Biochemist: Our target is a glycosyltransferase family 2 protein from Bacillota, possibly a single domain: MSENKEPLVTTVITTYKRKPEIVKRALDSIVGQTYDNIEIFVVNDCPTDKKLIEDLKNMIASSSGDRTVHYIVVEKNGGACRARNIALEKAKGKYFACLDDDDEWLPKKIELQVRALEEHPDAVIAYCNAVIRYADIGKETVRFNKKTK

The starting binder is an antibody Fv: VH: DVQLQESGPSLVKPSQTLSLTCSVTGDSVTGRLWSWIRKFPGNRLEYMGYVTPSGSTWYNPSLKSRISITRDTSKNQYYLDLNSVTTEDTATYYCANGSLRYWGQGTLVTVSA VL: DIVLTQSPATLSVTPGNSVSLSCRASQSVLGNLHWYQQKSHESPRLLIKAVKYLQSGIPSRFSGSGSGTDFTLSINSVETEDFGMYFCQQSSEETPTFGGGTKLEIK

Computed backbone of the complex, before any changes:
């Protein structure tokens, strides 16, 4: 009855006209998290660059490991907030976290943030880059996180 | 489906380098954080270090200048090198993933003259 | 480094009885405390992640509780396959550490 998995964390990388190797670094840092129960969205906000669309698809396929990675190409450019909202609408996780396509997380980032949130259900968000499911995306930009140290 | 298998010598002389291989099947050596753990006589476990999907490493400060973890993506293997071993490095060595859910069967390495 | 102290060192039990194994941390690890079983001639096996999350394939007679510095692994109605070593492990700090283990043996 209580074979509960740890809470699912939805993670999102939004990207626009970014070299695949830069996006790969961000993706690798999520794939390499010590936290197991993660789903990953990569949202490409540039629907007009066919070569980049294919290059990102190939990079994701070779870099996803055993993680579930959802690659989404938007129908038309709408900016990072809109791209993140697309992932949020599809998200299954109890927690939601955004990573800039040119940044990376330390390996224990999600594990430590989830534990902090689980210990303090009324806690202020200042200690994590994960967002509770209902979070207002327009007010919590992709740089809403605080580094874990 | 993820399986890990350690291989390497069972006997190493003091001052030499202990070198072990972990063969990974069912996942990519670049698809997870991969680690080495050892168990000393007397049941003391020590987390030695890991390598990330990007190839970055972390090493336990107790081993810092002696340990190296590398990988070969074409063989889907990662490696442990422990330099300048002493009899105190005698242990069973395990490869494992970063969350320690998947473990190899372990290999006993004895350091003796 | 965070020291994890497991007690007792050895616990003798008759199958069918229930037991509790203690793990105490030298400082708070919040919920970053995990439990492993190691039977003779086998590798460690993750039983419980993050205090209370029972892993797939582990019998429901195993459960975990605790917070902060004091943690307990409980086995309700011990079975013969449960005998072996049990280790706690923390991942709260950069350097993960393990407890010294509790040996569960037949009385």
């Amino acid at each position: 009855m209580s074979e509960n998995k740890e809470p699912l964390v939805t993670t999102v990388i939004t990207t626009y006209k970014r070299k695949p190797e830069i996006v790969k670094r961000a993706l690798d840092s999520i794939v390499g998290q010590t936290y197991d129960n993660i789903e990953i969205f990569v949202v490409n906000d540039c629907p007009t660059d066919k070569k980049l669309i294919e290059d990102l698809k190939n990079m994701i396929a070779s870099s996803s490991g055993d993680r579930t990675v959802h690659y989404i190409v938007v129908e038309k450019n709408g900016g990072a907030c809109r791209a993140r909202n697309i992932a949020l609408e599809k998200a299954k996780g109890k927690y939601f976290a955004c990573l800039d396509d040119d940044d990376e997380w330390l390996p224990k980032k999600i594990e430590l943030q989830v534990r902090a949130l689980e210990e303090h259900p009324d806690a202020v968000i200042a200690y994590c880059n994960a967002v509770i499911r209902y979070a207002d995306i327009g007010k919590e930009t992709v740089r809403f996180n605080k580094k874990t140290k | 489906d993820v399986q890990l298998q350690e291989s390497g010598p069972s006997l190493v002389k003091p001052s030499q380098t202990l070198s072990l291989t972990c063969s990974v099947t069912g996942d990519s050596v670049t698809g997870r954080l991969w680690s080495w753990i050892r168990k000393f006589p007397g049941n003391r476990l020590e987390y030695m270090g890991y390598v990330t999907p990007s190839g970055s490493t972390w090493y336990n400060p107790s081993l810092k200048s002696r340990i190296s973890i590398t990988r070969d993506t074409s063989k889907n293997q990662y490696y442990l090198d422990l330099n300048s071993v002493t009899t105190e490095d005698t242990a069973t060595y395990y490869c494992a993933n970063g969350s320690l859910r998947y473990w190899g069967q372990g290999t006993l390495v004895t350091v003796s003259a | 480094d965070i020291v994890l102290t497991q007690s007792p060192a050895t616990l003798s039990v008759t199958p069918g009885n229930s037991v509790s194994l203690s793990c105490r941390a030298s400082q708070s690890v919040l919920g970053n405390l995990h439990w492993y079983q190691q039977k003779s001639h086998e590798s460690p096996r993750l039983l419980i992640k993050a205090v209370k999350y029972l892993q797939s394939g582990i019998p429901s007679r195993f459960s975990g509780s605790g917070s902060g510095t004091d943690f307990t692994l409980s086995i309700n109605s011990v079975e013969t396959e449960d005998f072996g070593m049990y280790f706690c492990q923390q991942s709260s700090e950069e350097t993960p550490t393990f407890g010294g283990g509790t040996k569960l043996e037949i009385k």

How does it sit?

Structural biologist: All structures and binding effects here are computed, not measured. Numbering each chain sequentially, heavy-chain P53 rests on target D28, V31 and G32, while heavy-chain R32 and S99 engage target D66 and D36, respectively. The light chain follows target K108 through E119, and its Y53 lies against target K5, E6 and P7.

Biochemist: Say we introduce heavy-chain Y50D with light-chain L30R and Y53R. Gain, loss, or no real change in binding?

Structural biologist: A large predicted loss. The original side chains touch target P107, E119 and the K5–P7 stretch, respectively. Charged replacements may spoil that packing, but no reliable pose emerges.

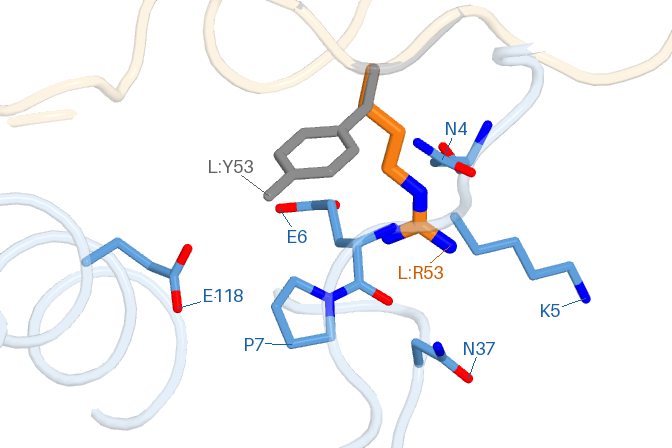
Light-chain Y53R overlaid on the earlier pose near target K5, E6 and P7, with the old side chain gray, the new orange and target residues blue. Each close-up shows one of several predicted models, with close polar atoms joined by dashes; only those that persist from model to model count as bonds in the text.

Biochemist: Could light-chain G31K and P96D cost the binder some grip?

Structural biologist: No, the predicted grip tightens. The lysine reaches target E119, and the aspartate forms a salt bridge with target K108, which proline only grazes. Both plausibly supply complementary charge. This mutant becomes the template, the design we build on.

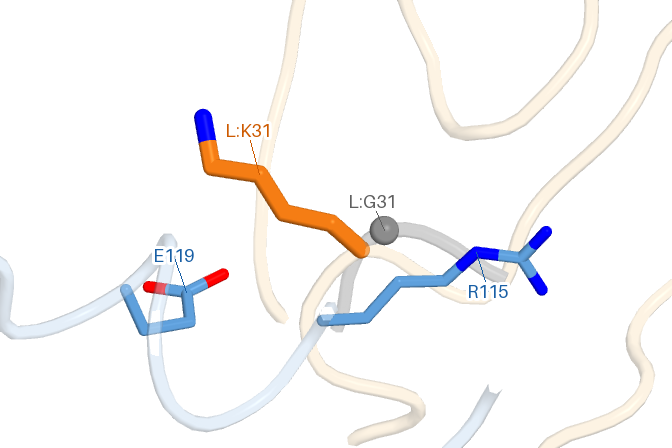
Light-chain G31K beside target R115 and E119.

Biochemist: Does heavy-chain R101T with light-chain A50Q reduce binding?

Structural biologist: Yes, sharply, in the prediction. Threonine, like arginine, hardly reaches target D36. Glutamine hydrogen-bonds to target R115 but loses alanine's contact with target E6. These contacts don't explain so large a drop.

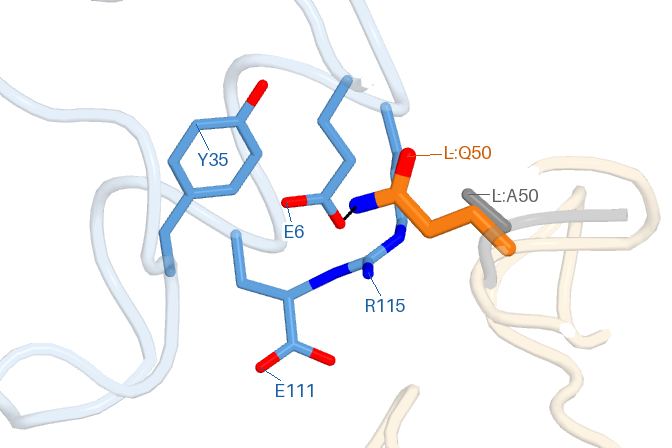
Light-chain A50Q among target E6, E111 and R115.

Biochemist: Is binding diminished with heavy-chain G98T and light-chain L30F?

Structural biologist: Yes, predicted binding is greatly diminished, with no dependable pose. The glycine skims target T34 and the leucine meets target A116 and E119, so added bulk may fit poorly at either site.

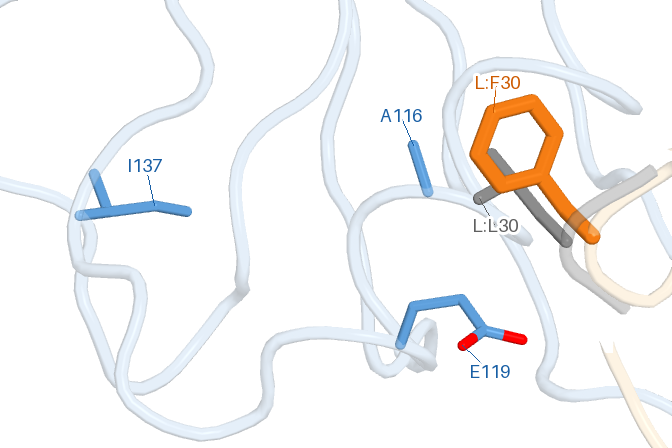
Light-chain L30F near target A116 and E119.

Biochemist: Do heavy-chain G31E and P53A raise, lower or preserve binding?

Structural biologist: They lower predicted binding steeply, leaving the placement uncertain. Alanine may lose proline's fit against target D28, V31 and G32, and glutamate may repel target D66.

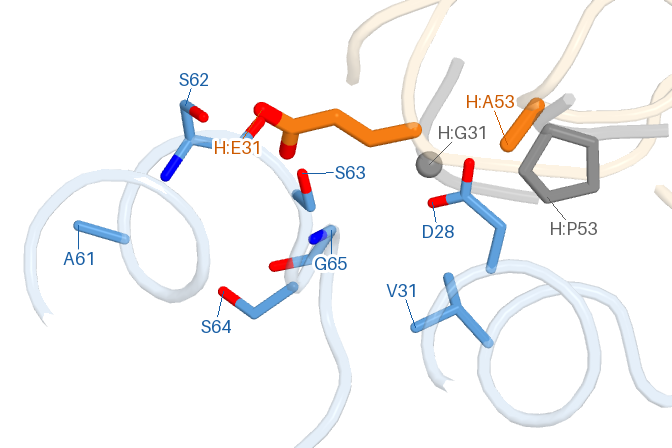
Heavy-chain G31E and P53A overlaid on the earlier pose near target D28, V31 and G65.

Biochemist: Say we make heavy-chain S99Q and light-chain S91Y. Gain, loss, or neither?

Structural biologist: No real change is predicted. Glutamine keeps the hydrogen bond to target D36 and adds one to the target's Q33 backbone. Tyrosine gains packing against target L112 but gives up serine's bond to target R115. The trades may cancel, and the template stays.

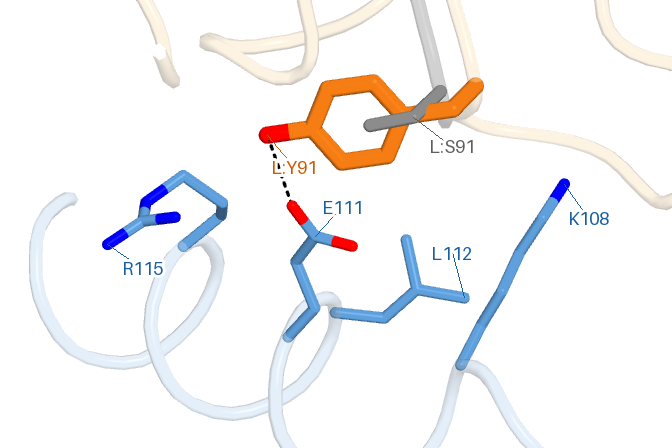
Light-chain S91Y with target K108, E111, L112 and R115.

Biochemist: Could heavy-chain R101F and light-chain S92F loosen the grip?

Structural biologist: Yes, the modelled grip loosens. The heavy-chain ring loses arginine's marginal contact with target D36, and the light-chain ring only brushes target L112, as serine does. Neither seems to find a surface to bury against.

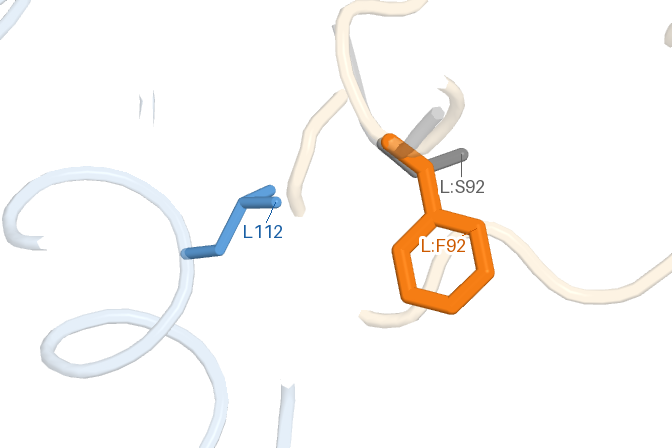
Light-chain S92F near target L112.

Biochemist: Does heavy-chain D27S with light-chain K31H reduce binding?

Structural biologist: No, it greatly increases predicted binding. Serine hydrogen-bonds to target D66, replacing an aspartate that probably repels it. Histidine retains lysine's packing against target E119 and adds a hydrogen bond. Either could contribute, and both enter the template.

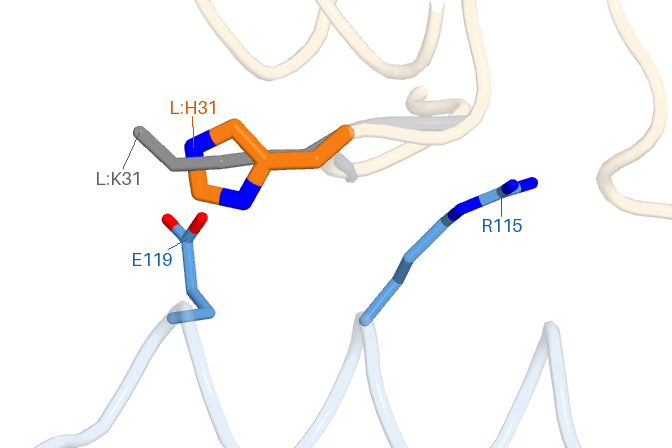
Light-chain K31H beside target R115 and E119.

Biochemist: Is binding diminished by heavy-chain G98A with light-chain K49R and Y53S?

Structural biologist: Yes, severely, as modelled. Alanine meets target T34, and arginine gains salt bridges to target E6 and D36. However, serine gives up tyrosine's packing along target N4–E6, and heavy-chain S27 loses its bond to target D66. Those losses may outweigh the gains.

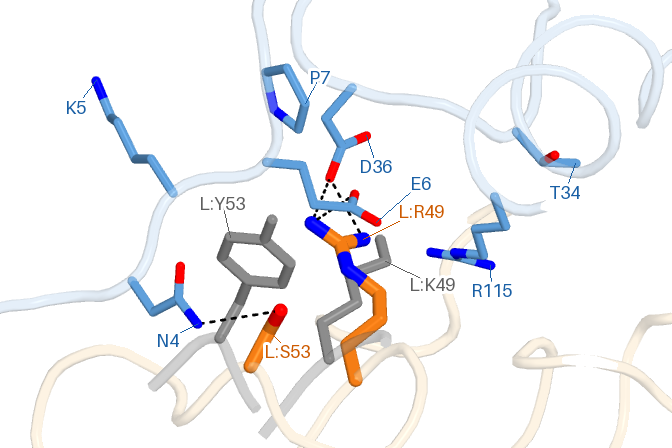
Light-chain K49R and Y53S near target N4, K5, E6 and D36.

Biochemist: Do heavy-chain G26S and Y50E with light-chain L54F raise, lower or preserve binding?

Structural biologist: They raise predicted binding, giving a new template. Light-chain F54 forms a backbone-to-backbone hydrogen bond with target N4, which leucine scarcely touches, and light-chain K52 also bonds there. The serine has no steady contact, and glutamate largely loses tyrosine's packing against target P107. Better seating of the light-chain loop may explain the gain, though no mutation is isolated.

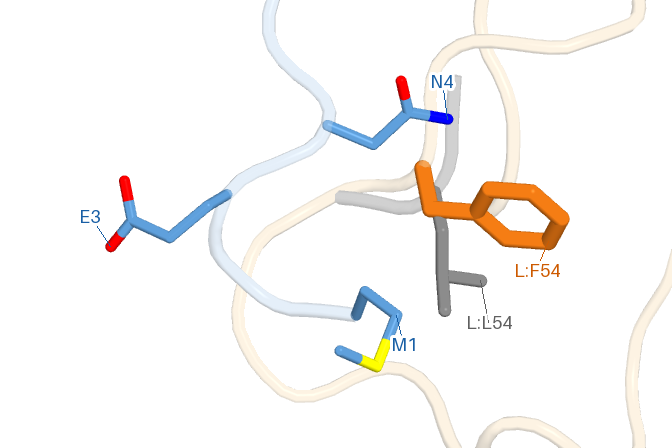
Light-chain L54F beside target M1, E3 and N4.

Biochemist: Say we introduce heavy-chain P53Q and light-chain Y53Q. Gain, loss, or no change?

Structural biologist: A large predicted loss, without a trustworthy pose. The proline fits against target D28, V31 and G32, while the tyrosine covers target N4–P7 and bonds to target E118. Flexible glutamine may substitute poorly for either ring.

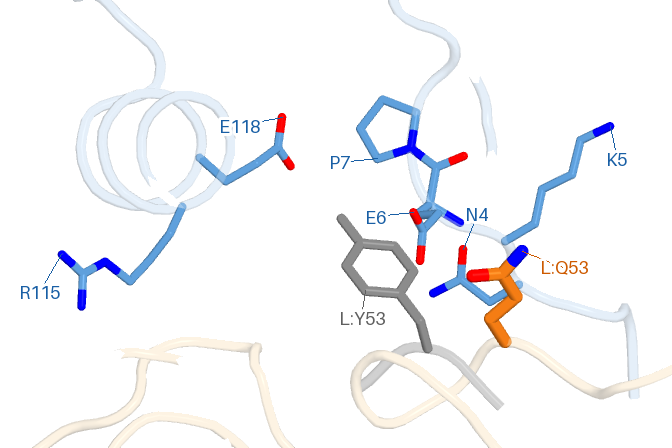
Light-chain Y53Q near target N4 through P7 and E118.

Biochemist: Could heavy-chain G31E and S99M with light-chain S92T cost some grip?

Structural biologist: Yes, the predicted grip loosens greatly. Glutamate reaches target G65 and threonine gains a backbone hydrogen bond with target K108, but methionine trades serine's bond to target D36 for packing. The pose shifts and contacts with target D66 are lost, which may add to the cost.

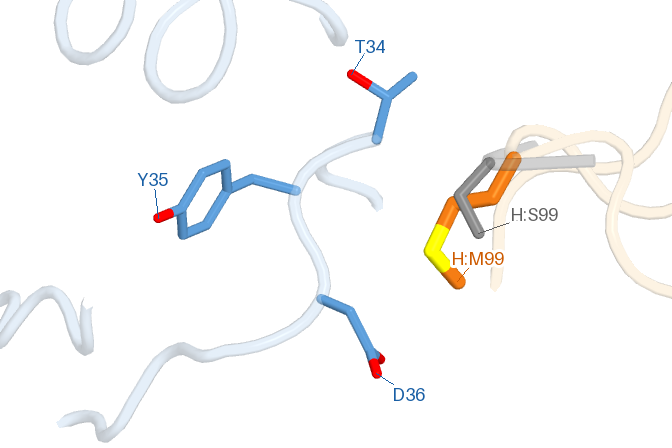
Heavy-chain S99M beside target T34, Y35 and D36.

Biochemist: Do light-chain H31G and F54L reduce binding?

Structural biologist: No, predicted binding holds. Hydrogen bonds to target E119 and N4 disappear, suggesting that they are dispensable and may not explain the earlier gains. The template is unchanged.

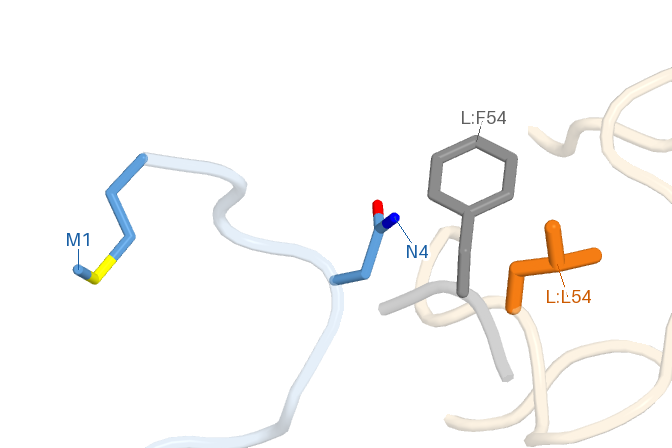
Light-chain F54L near target M1 and N4.

Biochemist: Is binding diminished with heavy-chain G31P and light-chain F54W?

Structural biologist: Yes, the prediction is weaker. Proline adds contact with target S63 and G65, but heavy-chain S27 and R32 lose contacts with target D66, perhaps because their loop rearranges. Tryptophan rests against target N4 without the backbone bond.

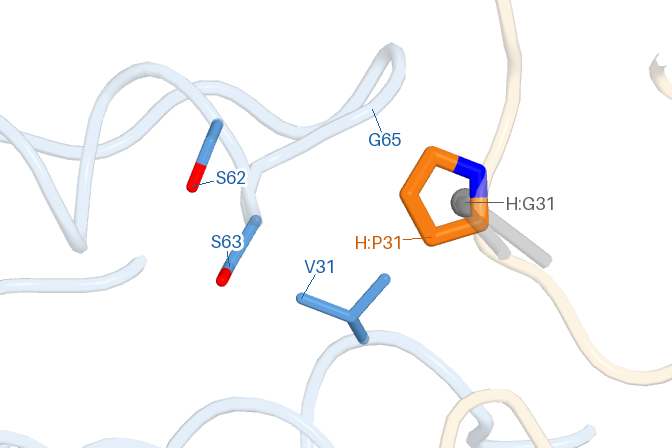
Heavy-chain G31P near target S63 and G65.

Biochemist: Does heavy-chain G31R with light-chain L30F raise, lower or preserve binding?

Structural biologist: It lowers computed binding sharply. Phenylalanine meets target E119 much as leucine does. Arginine bonds to the target's S62 backbone, yet contacts with target D66 and D28 are lost. The heavy-chain loop may need glycine's small size or flexibility.

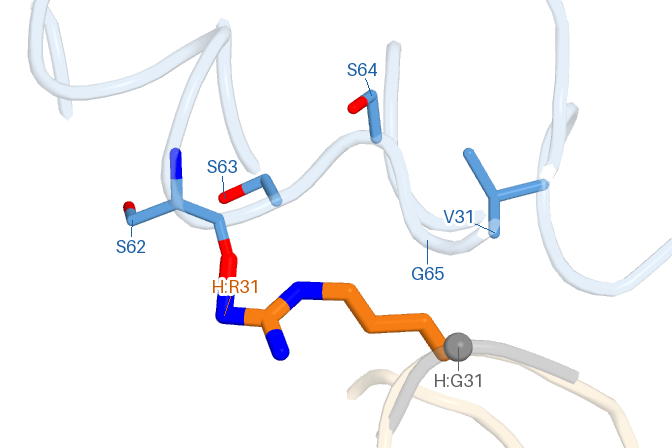
Heavy-chain G31R beside target S62 through G65.

Biochemist: Say we make heavy-chain R32H and light-chain F54N. Gain, loss, or neither?

Structural biologist: A predicted loss. Histidine replaces arginine's salt bridge to target D66 with a hydrogen bond, and asparagine loses the backbone bond to target N4. Since the latter loss is tolerated with leucine, the salt bridge is a likelier cause, although light-chain Y53 also loses contacts.

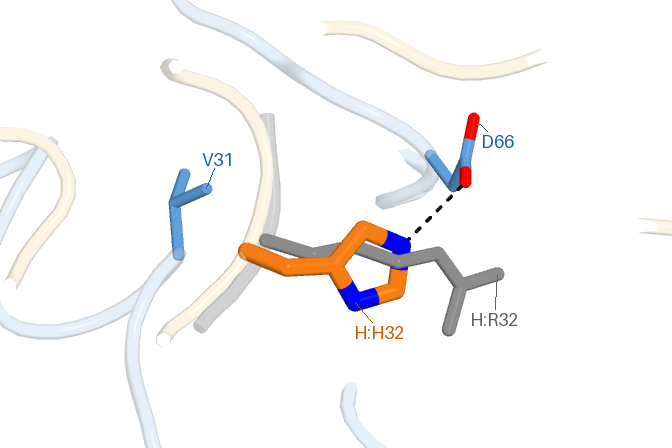
Heavy-chain R32H near target V31 and D66.

Biochemist: Which design comes out best overall?

Structural biologist: The template carrying heavy-chain G26S, D27S and Y50E with light-chain G31H, L54F and P96D. Its interface is confidently modelled, and its predicted binding is far better than the starting design's: VH: DVQLQESGPSLVKPSQTLSLTCSVTSSSVTGRLWSWIRKFPGNRLEYMGEVTPSGSTWYNPSLKSRISITRDTSKNQYYLDLNSVTTEDTATYYCANGSLRYWGQGTLVTVSA VL: DIVLTQSPATLSVTPGNSVSLSCRASQSVLHNLHWYQQKSHESPRLLIKAVKYFQSGIPSRFSGSGSGTDFTLSINSVETEDFGMYFCQQSSEETDTFGGGTKLEIK

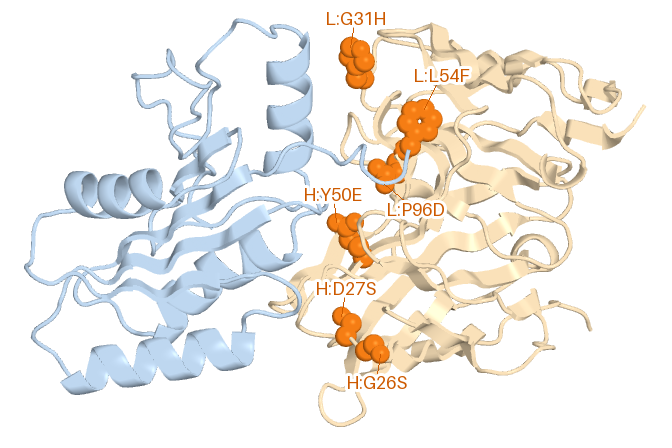
The final complex, with the target pale blue, the binder pale orange and side chains that differ from the start as orange spheres.

Biochemist: What does this target want from a binder?

Structural biologist: The predictions favor complementary partners for its charged loop residues: neutral, polar heavy-chain S27 and positive R32 at target D66, polar heavy-chain S99 and positive R101 at target D36, and acidic light-chain D96 at target K108. They also favor keeping the rings of heavy-chain P53 against the target's D28–G32 helix and light-chain Y53 along its N4–P7 loop. Light-chain positions 31 and 54 allow some variation.

Because the mutations come in groups, each preference is an inference. Still, the predictions argue against an acid facing target D66, against replacing heavy-chain G31 or G98, and against enlarging light-chain L30, A50 or S92. They favor preserving the existing fit over adding contacts that disturb it.